Editing a nanobody against a phage head-tail connector protein

How does a binder grip a surface that mixes negative charge with greasy side chains? Burying a carboxylate is costly unless a polar partner replaces the water around it, while nonpolar groups need a neighbor of matching shape. Our site poses both problems, along helices and loops of a phage gp6-like head-tail connector protein from Bacillales.

The target sequence, possibly one domain of the protein: MIHMTVDENIVKEFKEHVRISHDSENDSLKRKLVASYADIQEKCGSFDINKHSRGKELVFERTRYVINDALEYFDKNFISQLNSLSFELYEPSEEGASDETF

The starting nanobody: QVQLVESGGGLVQAGGSLRLSCAASGRSSIPLFVGWFRQAPGKEREIVGAIRNFINRTYYADSVRGRVTISRDYAQNTVYLQMNSLKPEDTAVYYCAARYSRNSLRLSDPSSWDYWGQGTQVTVSS

A model of the two together, with the target as the first chain:
Amino acid sequence: MIHMTVDENIVKEFKEHVRISHDSENDSLKRKLVASYADIQEKCGSFDINKHSRGKELVFERTRYVINDALEYFDKNFISQLNSLSFELYEPSEEGASDETF
Amino acid sequence: QVQLVESGGGLVQAGGSLRLSCAASGRSSIPLFVGWFRQAPGKEREIVGAIRNFINRTYYADSVRGRVTISRDYAQNTVYLQMNSLKPEDTAVYYCAARYSRNSLRLSDPSSWDYWGQGTQVTVSS
């Protein structure tokens, strides 16, 4: 079974990415990372954050935008990367989902 | 809060072409779907087509299939509806709409859409 969750290793990697050295915000950072992971997957398709480096980078960048109060700029600034990830993750089996039909 | 503005409507002869634009302003978050609807006098608002952003998949109603194309310019935050081989039956007010979430409602259900433009009139003369 593939485990597709934000674990403590992902939180640690993110803290290194944004140069946070303390542990006082770990629960808040984890919640933001979970929200970012859900958002990227809803936009682009499912992936395992522990195995997909490009997807993980986008989750990290979105989360950085969240903590800097800049989330409204994220989609526009990363549209090329979001489109590229979407193309990579596209699955024909997702066609005809109930909320994508007339 | 998002503001959608349609443009490009007008009077066109049957057999002609027209390109409608839906420009979004306000919050820069990109919706999951942008849809085009139309409403002729005395009729219910009906879907014309939609685009699923990011993967760029398009969907078209049978009544317009083969005659319309939806495309998107992410840099300009604008979605287009190219209409060709226009018929008098295409006369309607055309609306764009944005939908930010997936849910169990069909794309054709107007209640599944979060934001709507004010509409642009298209009139096709015979």

Residues are numbered sequentially along each chain, not by an antibody scheme. Every structure here is a model, and every effect on binding is predicted from those models rather than measured. A script chooses the edits, always in the binder, and each variant is compared with the parent, the best design so far.

1. Q: Tighter or looser predicted binding after L32R+F33Y? A: Looser. In the parent's CDR1, L32 grazes target E42 and K43, and F33 rests against target E100. A positive charge and a hydroxyl seem reasonable beside glutamates, but the variant has no reliable modelled pose, so contacts cannot explain the loss. The starting design remains the parent.

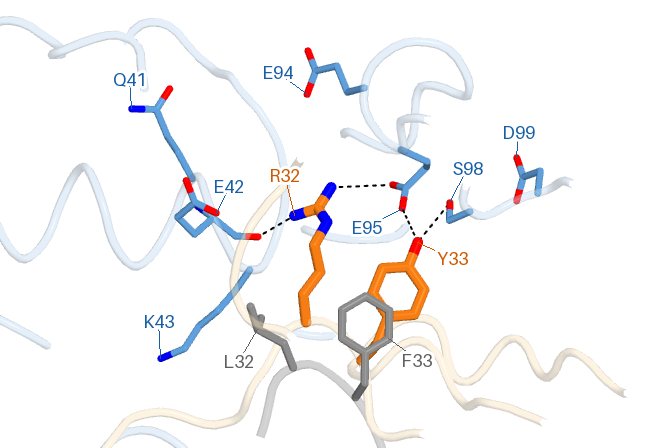
L32R+F33Y near target E42, K43, E94 and E95, with old side chains gray, new ones orange and target residues blue. Here and below, any dashes link polar atoms that lie close in one sampled model; the description keeps to bonds found in a majority of the models.

2. Q: Would L32R+I55L be expected to bind more weakly than the parent, or more strongly? A: More strongly, most likely. Where leucine only brushed the surface, R32 hydrogen-bonds to the backbone of target E42 and forms a salt bridge with target E95. In CDR2, I55 lay against target S86 alone, whereas L55 also reaches F87 and Y90. Binder R102 gains a salt bridge to target E42 and a hydrogen bond to S46. Charge pairing and broader nonpolar packing may both contribute, and both edits carry forward.

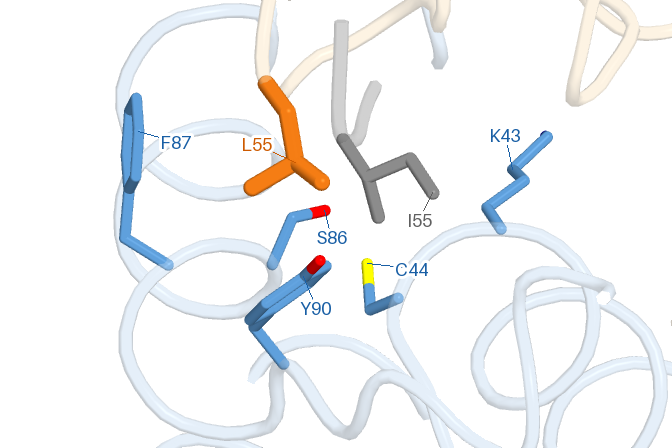
I55L beside target S86, F87 and Y90.

3. Q: Is predicted binding improved by L55Y+L107E? A: It appears not; it worsens sharply, and no trustworthy pose emerges. In the parent, L55 meets target S86, F87 and Y90, while L107 in CDR3 leans on target F102. Tyrosine may be too bulky for the first spot, and glutamate is a poor partner for a phenyl ring. The parent stays.

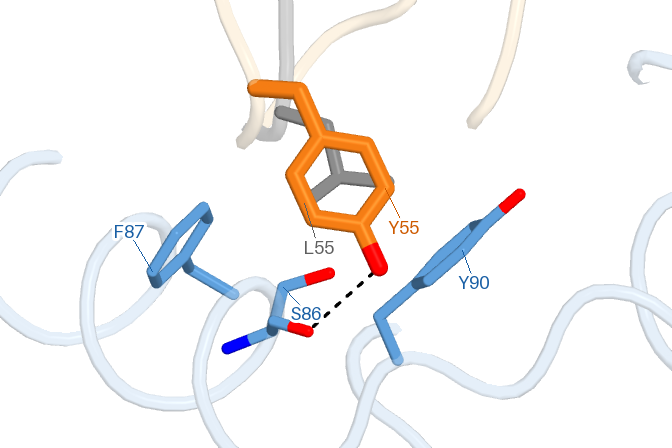
L55Y beside target S86, F87 and Y90.

4. Q: What is the computed binding consequence of L55I+L105G? A: Greatly reduced binding, so neither edit is kept. Isoleucine moves the side-chain branch closer to the backbone, which could alter the fit against target F87 and Y90. L105 in CDR3 has no stable target contact to lose. Without a dependable pose, the cause stays uncertain.

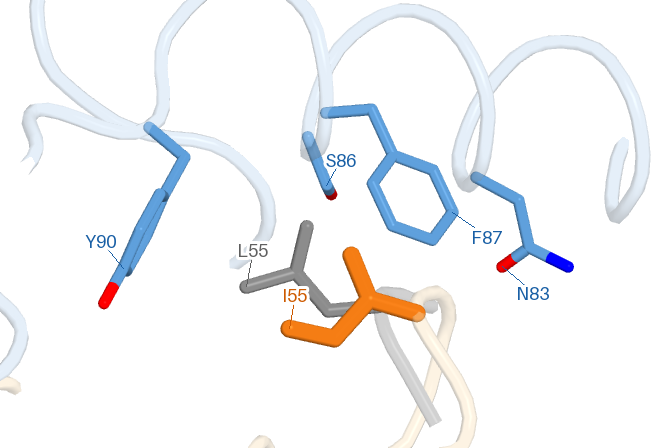
L55I near target N83, S86, F87 and Y90.

5. Q: Is I30T+F54W predicted to bind worse than the parent? A: Yes, far worse, and it is set aside. I30 in CDR1 lies against target D75 and hydrogen-bonds to it through its backbone. F54 in CDR2 nestles among target K43, I79, L82 and N83. Threonine offers less nonpolar surface and tryptophan needs more room, but with no convincing pose these are only possible explanations.

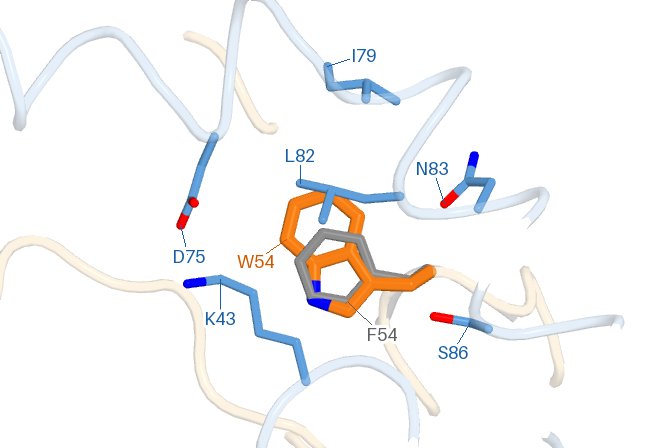
F54W among target K43, I79, L82 and N83.

6. Q: Is the modelled interaction likely to be reinforced by S29T+Y59E? A: No, likely badly undermined. The parent's S29 in CDR1 hydrogen-bonds to target D39, and Y59 in CDR2 sits against target S98 and F102. Threonine keeps the hydroxyl but adds a methyl, while glutamate trades a ring for negative charge near an acidic tail. Either could disturb the fit, and the variant cannot be placed with confidence. It is dropped.

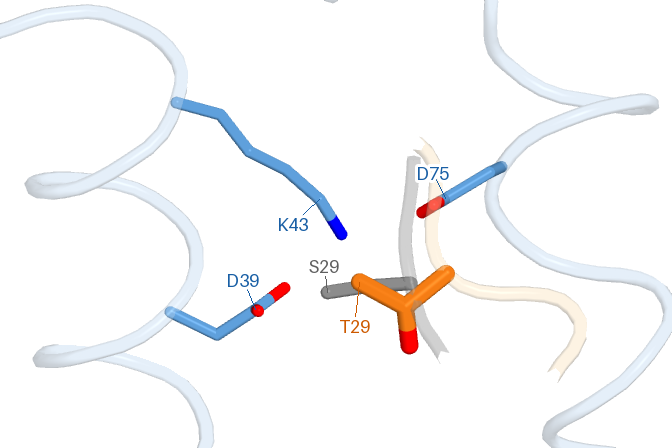
S29T near target D39, K43 and D75.

7. Q: Does F33Y+L105G tighten or loosen predicted binding? A: It tightens it. F33 only skimmed target E95, whereas Y33 hydrogen-bonds to that residue and to the backbone of target G96. G105 lightly touches G96, where leucine had no lasting contact. The hydroxyl plausibly helps secure this loop, though neither edit is tested alone. Both appeared in losing variants earlier, so their value seems to depend on the surrounding sequence. This becomes the parent.

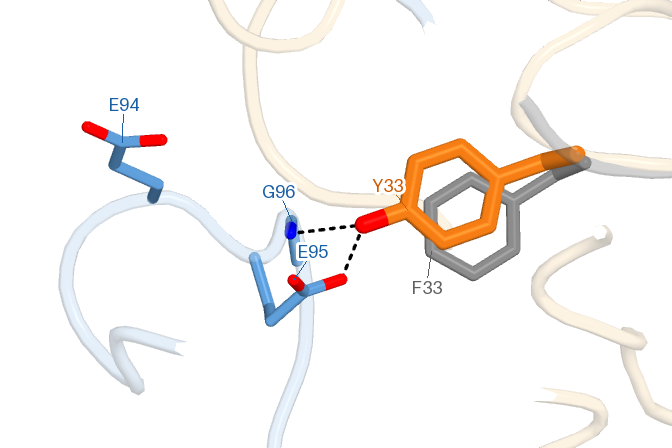
F33Y beside target E94, E95 and G96.

8. Q: Should L55I+S101R bind more weakly or more strongly in the model? A: Much more weakly, most likely. Yet I55 still meets target S86, F87 and Y90, and R101 in CDR3 only grazes target E42, as serine did. Binder F54 even gains contact with target I79. The contacts do not account for the drop, and the parent stays.

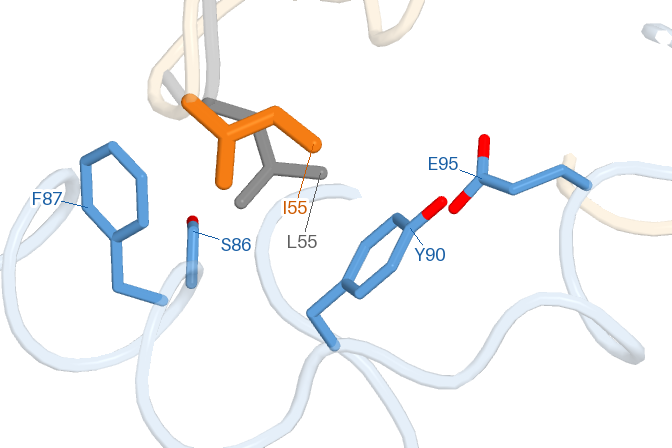
L55I near target S86, F87, Y90 and E95.

9. Q: Does R57G+Y100A improve the binder's predicted grip? A: It appears not; binding is far poorer. R57 in CDR2 rested on target Y90, and glycine makes no stable contact. In CDR3, A100 brushes target E42 just as tyrosine did. Elsewhere, binder S28 loses its packing on target E72, and binder F54 loses target N83. Removing two large side chains may leave the loops less supported. Neither edit is kept.

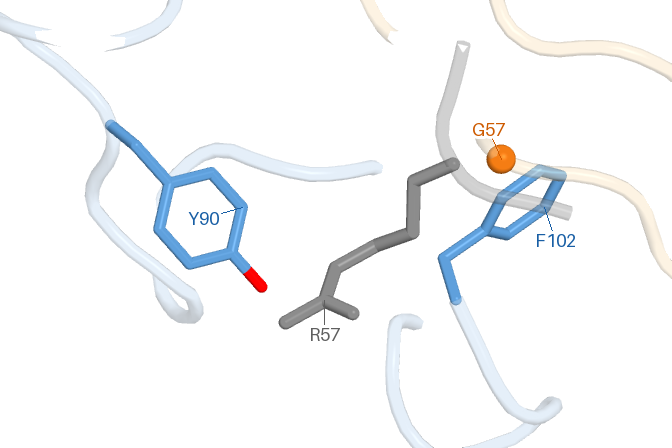
R57G near target Y90 and F102.

10. Q: In short, what does L55I+S108I do to predicted binding? A: It leaves it essentially unaltered. I55 retains target S86, F87 and Y90, and binder F54 picks up target I79. In CDR3, I108 packs against target F102, which serine hardly reached. A gain there might offset a cost at position 55, or both edits might be neutral. The parent is retained.

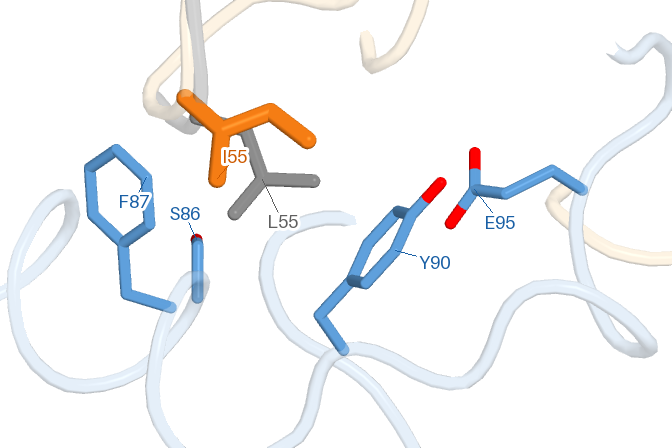
L55I beside target S86, F87 and Y90.

11. Q: Is L55S+S101I expected to be a worse binder than the parent? A: Yes, much worse, with no credible pose. Serine removes most of the nonpolar surface that L55 presents to target F87 and Y90, a plausible cost. Binder S101 had only a glancing contact with target E42, so isoleucine's part is unclear. The variant is discarded.

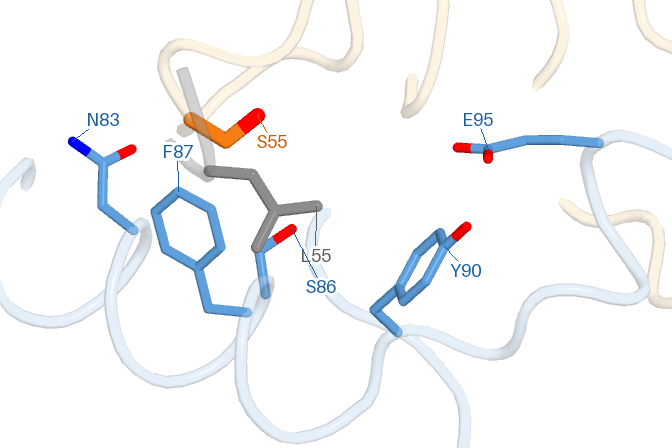
L55S near target S86, F87 and Y90.

12. Q: Is R32L+L55I likely to strengthen the computed interaction? A: No, it likely weakens it greatly. With both starting residues restored, the pose shifts. L32 cannot make arginine's bonds to target E95 and the E42 backbone, and I55 loses target F87. Binder Y33 also gives up its hydrogen bond to target E95. New contacts, including a salt bridge from binder R27 to target E72, apparently fail to compensate. This supports R32 and L55 as a pair, and both stay.

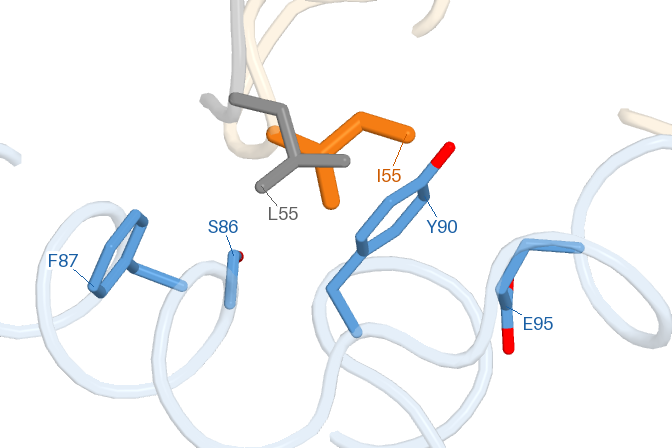
L55I near target S86, F87, Y90 and E95.

13. Q: Is modelled binding tighter or looser with Y59W+Y100E? A: Looser. W59 keeps tyrosine's contact with target F102 but exchanges target A97 for S98. Binder E100 just touches target E42, as tyrosine did, now bringing like charges near each other. Repulsion or the larger ring's altered fit could be responsible. The parent stands.

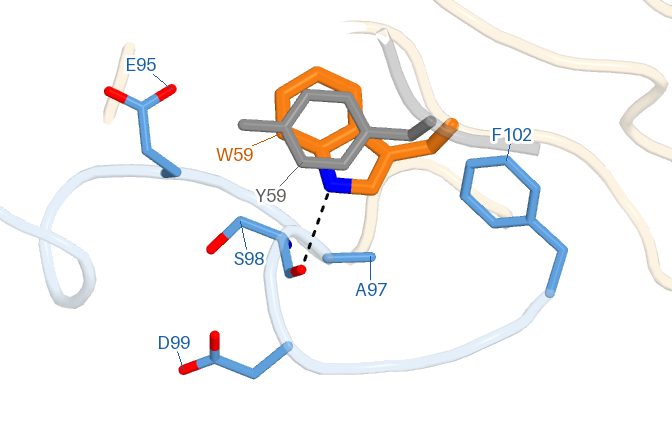
Y59W near target A97, S98 and F102.

14. Q: Would L55Q+R106A be the weaker or the stronger predicted binder? A: The weaker by a wide margin, so it is not kept. Glutamine puts a polar amide where leucine met target F87 and Y90. R106 in CDR3 only skims target G96 and T101, but alanine removes a positive charge near the acidic tail. No reliable pose shows which matters.

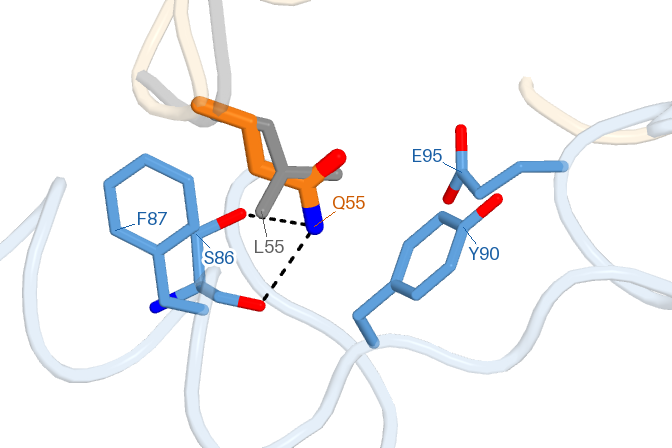
L55Q near target S86, F87 and Y90.

15. Q: Is the design expected to benefit from R32Y+Y100E? A: It appears not; binding falls steeply and the pose is unresolved. Tyrosine cannot reproduce the salt bridge from R32 to target E95, and binder E100 would add negative charge near target E42. Both edits plausibly mismatch this acidic surface. The parent is unchanged.

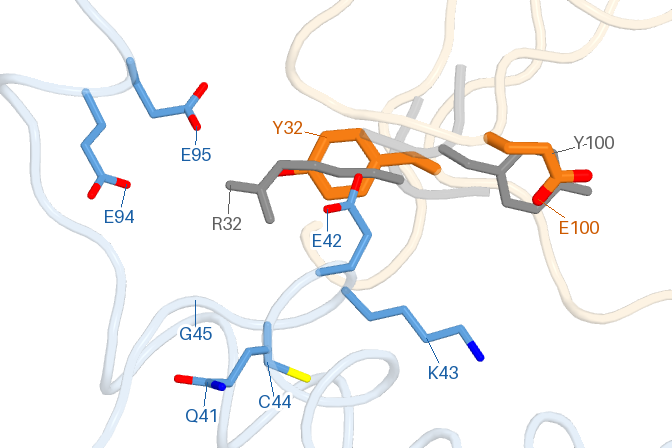
R32Y+Y100E near target E42, K43, E94 and E95.

16. Q: What is the predicted effect of S101R+S108I on binding? A: Enhanced binding, and both edits are kept. I108 packs on target F102, which serine only brushed. R101 still merely grazes target E42, and binder R102 loses a hydrogen bond to the target's Q41 backbone. The new packing is the visible gain, though added positive charge might help too. Neither edit improved this parent when paired with L55I, which hints that I55 is a liability.

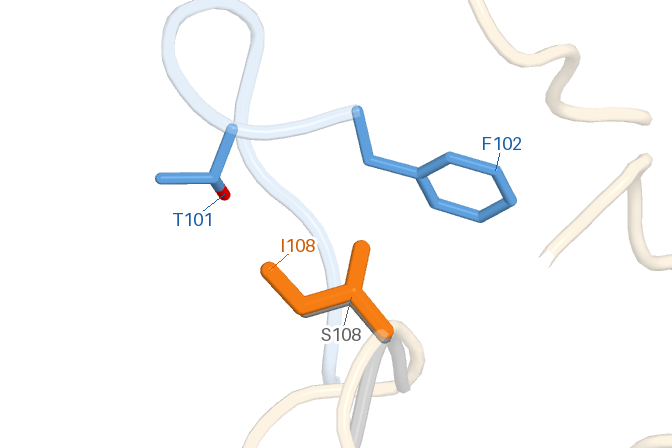
S108I beside target T101 and F102.

The best design overall is variant 16, carrying L32R+F33Y+I55L+S101R+L105G+S108I. Its modelled interface is confident, and it is predicted to bind far better than the starting nanobody.

Its sequence: QVQLVESGGGLVQAGGSLRLSCAASGRSSIPRYVGWFRQAPGKEREIVGAIRNFLNRTYYADSVRGRVTISRDYAQNTVYLQMNSLKPEDTAVYYCAARYRRNSGRLIDPSSWDYWGQGTQVTVSS

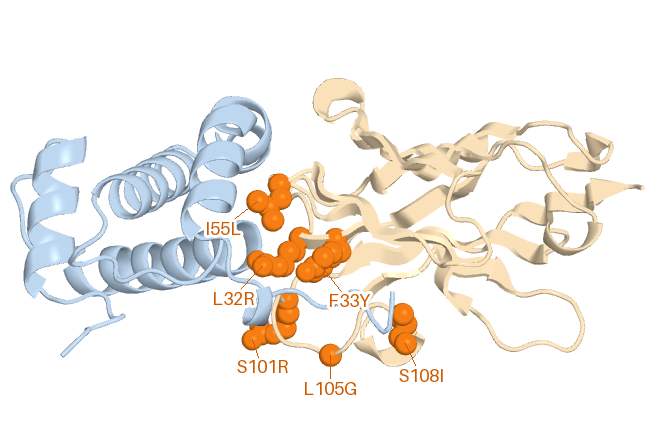
The whole final complex, with the target pale blue, the binder pale orange and side chains that differ from the start as orange spheres.

So what does this target want? Around its E42, E94 and E95, the predictions favor positive charges and hydrogen-bond donors. Binder R32 and R52 pair with target E95, Y33 hydrogen-bonds to it, and R102 engages target E42 and E94.

Along the target's helices, they favor well-fitted nonpolar side chains: binder I30 against D75, F54 against K43, L82 and N83, and leucine at 55 against S86, F87 and Y90, with R57 also bonding to Y90. Target F102 is best served in these models by a hydrophobic cluster that includes binder Y59, L107 and I108.

The predictions argue against glutamate at binder positions 59, 100 and 107, against larger rings at 54 and 59, against stripping the arginines at 32, 57 and 106, and against replacing L55, even with its isomer. Since every edit came with a partner, these preferences are inferences, and they may change with the surrounding sequence.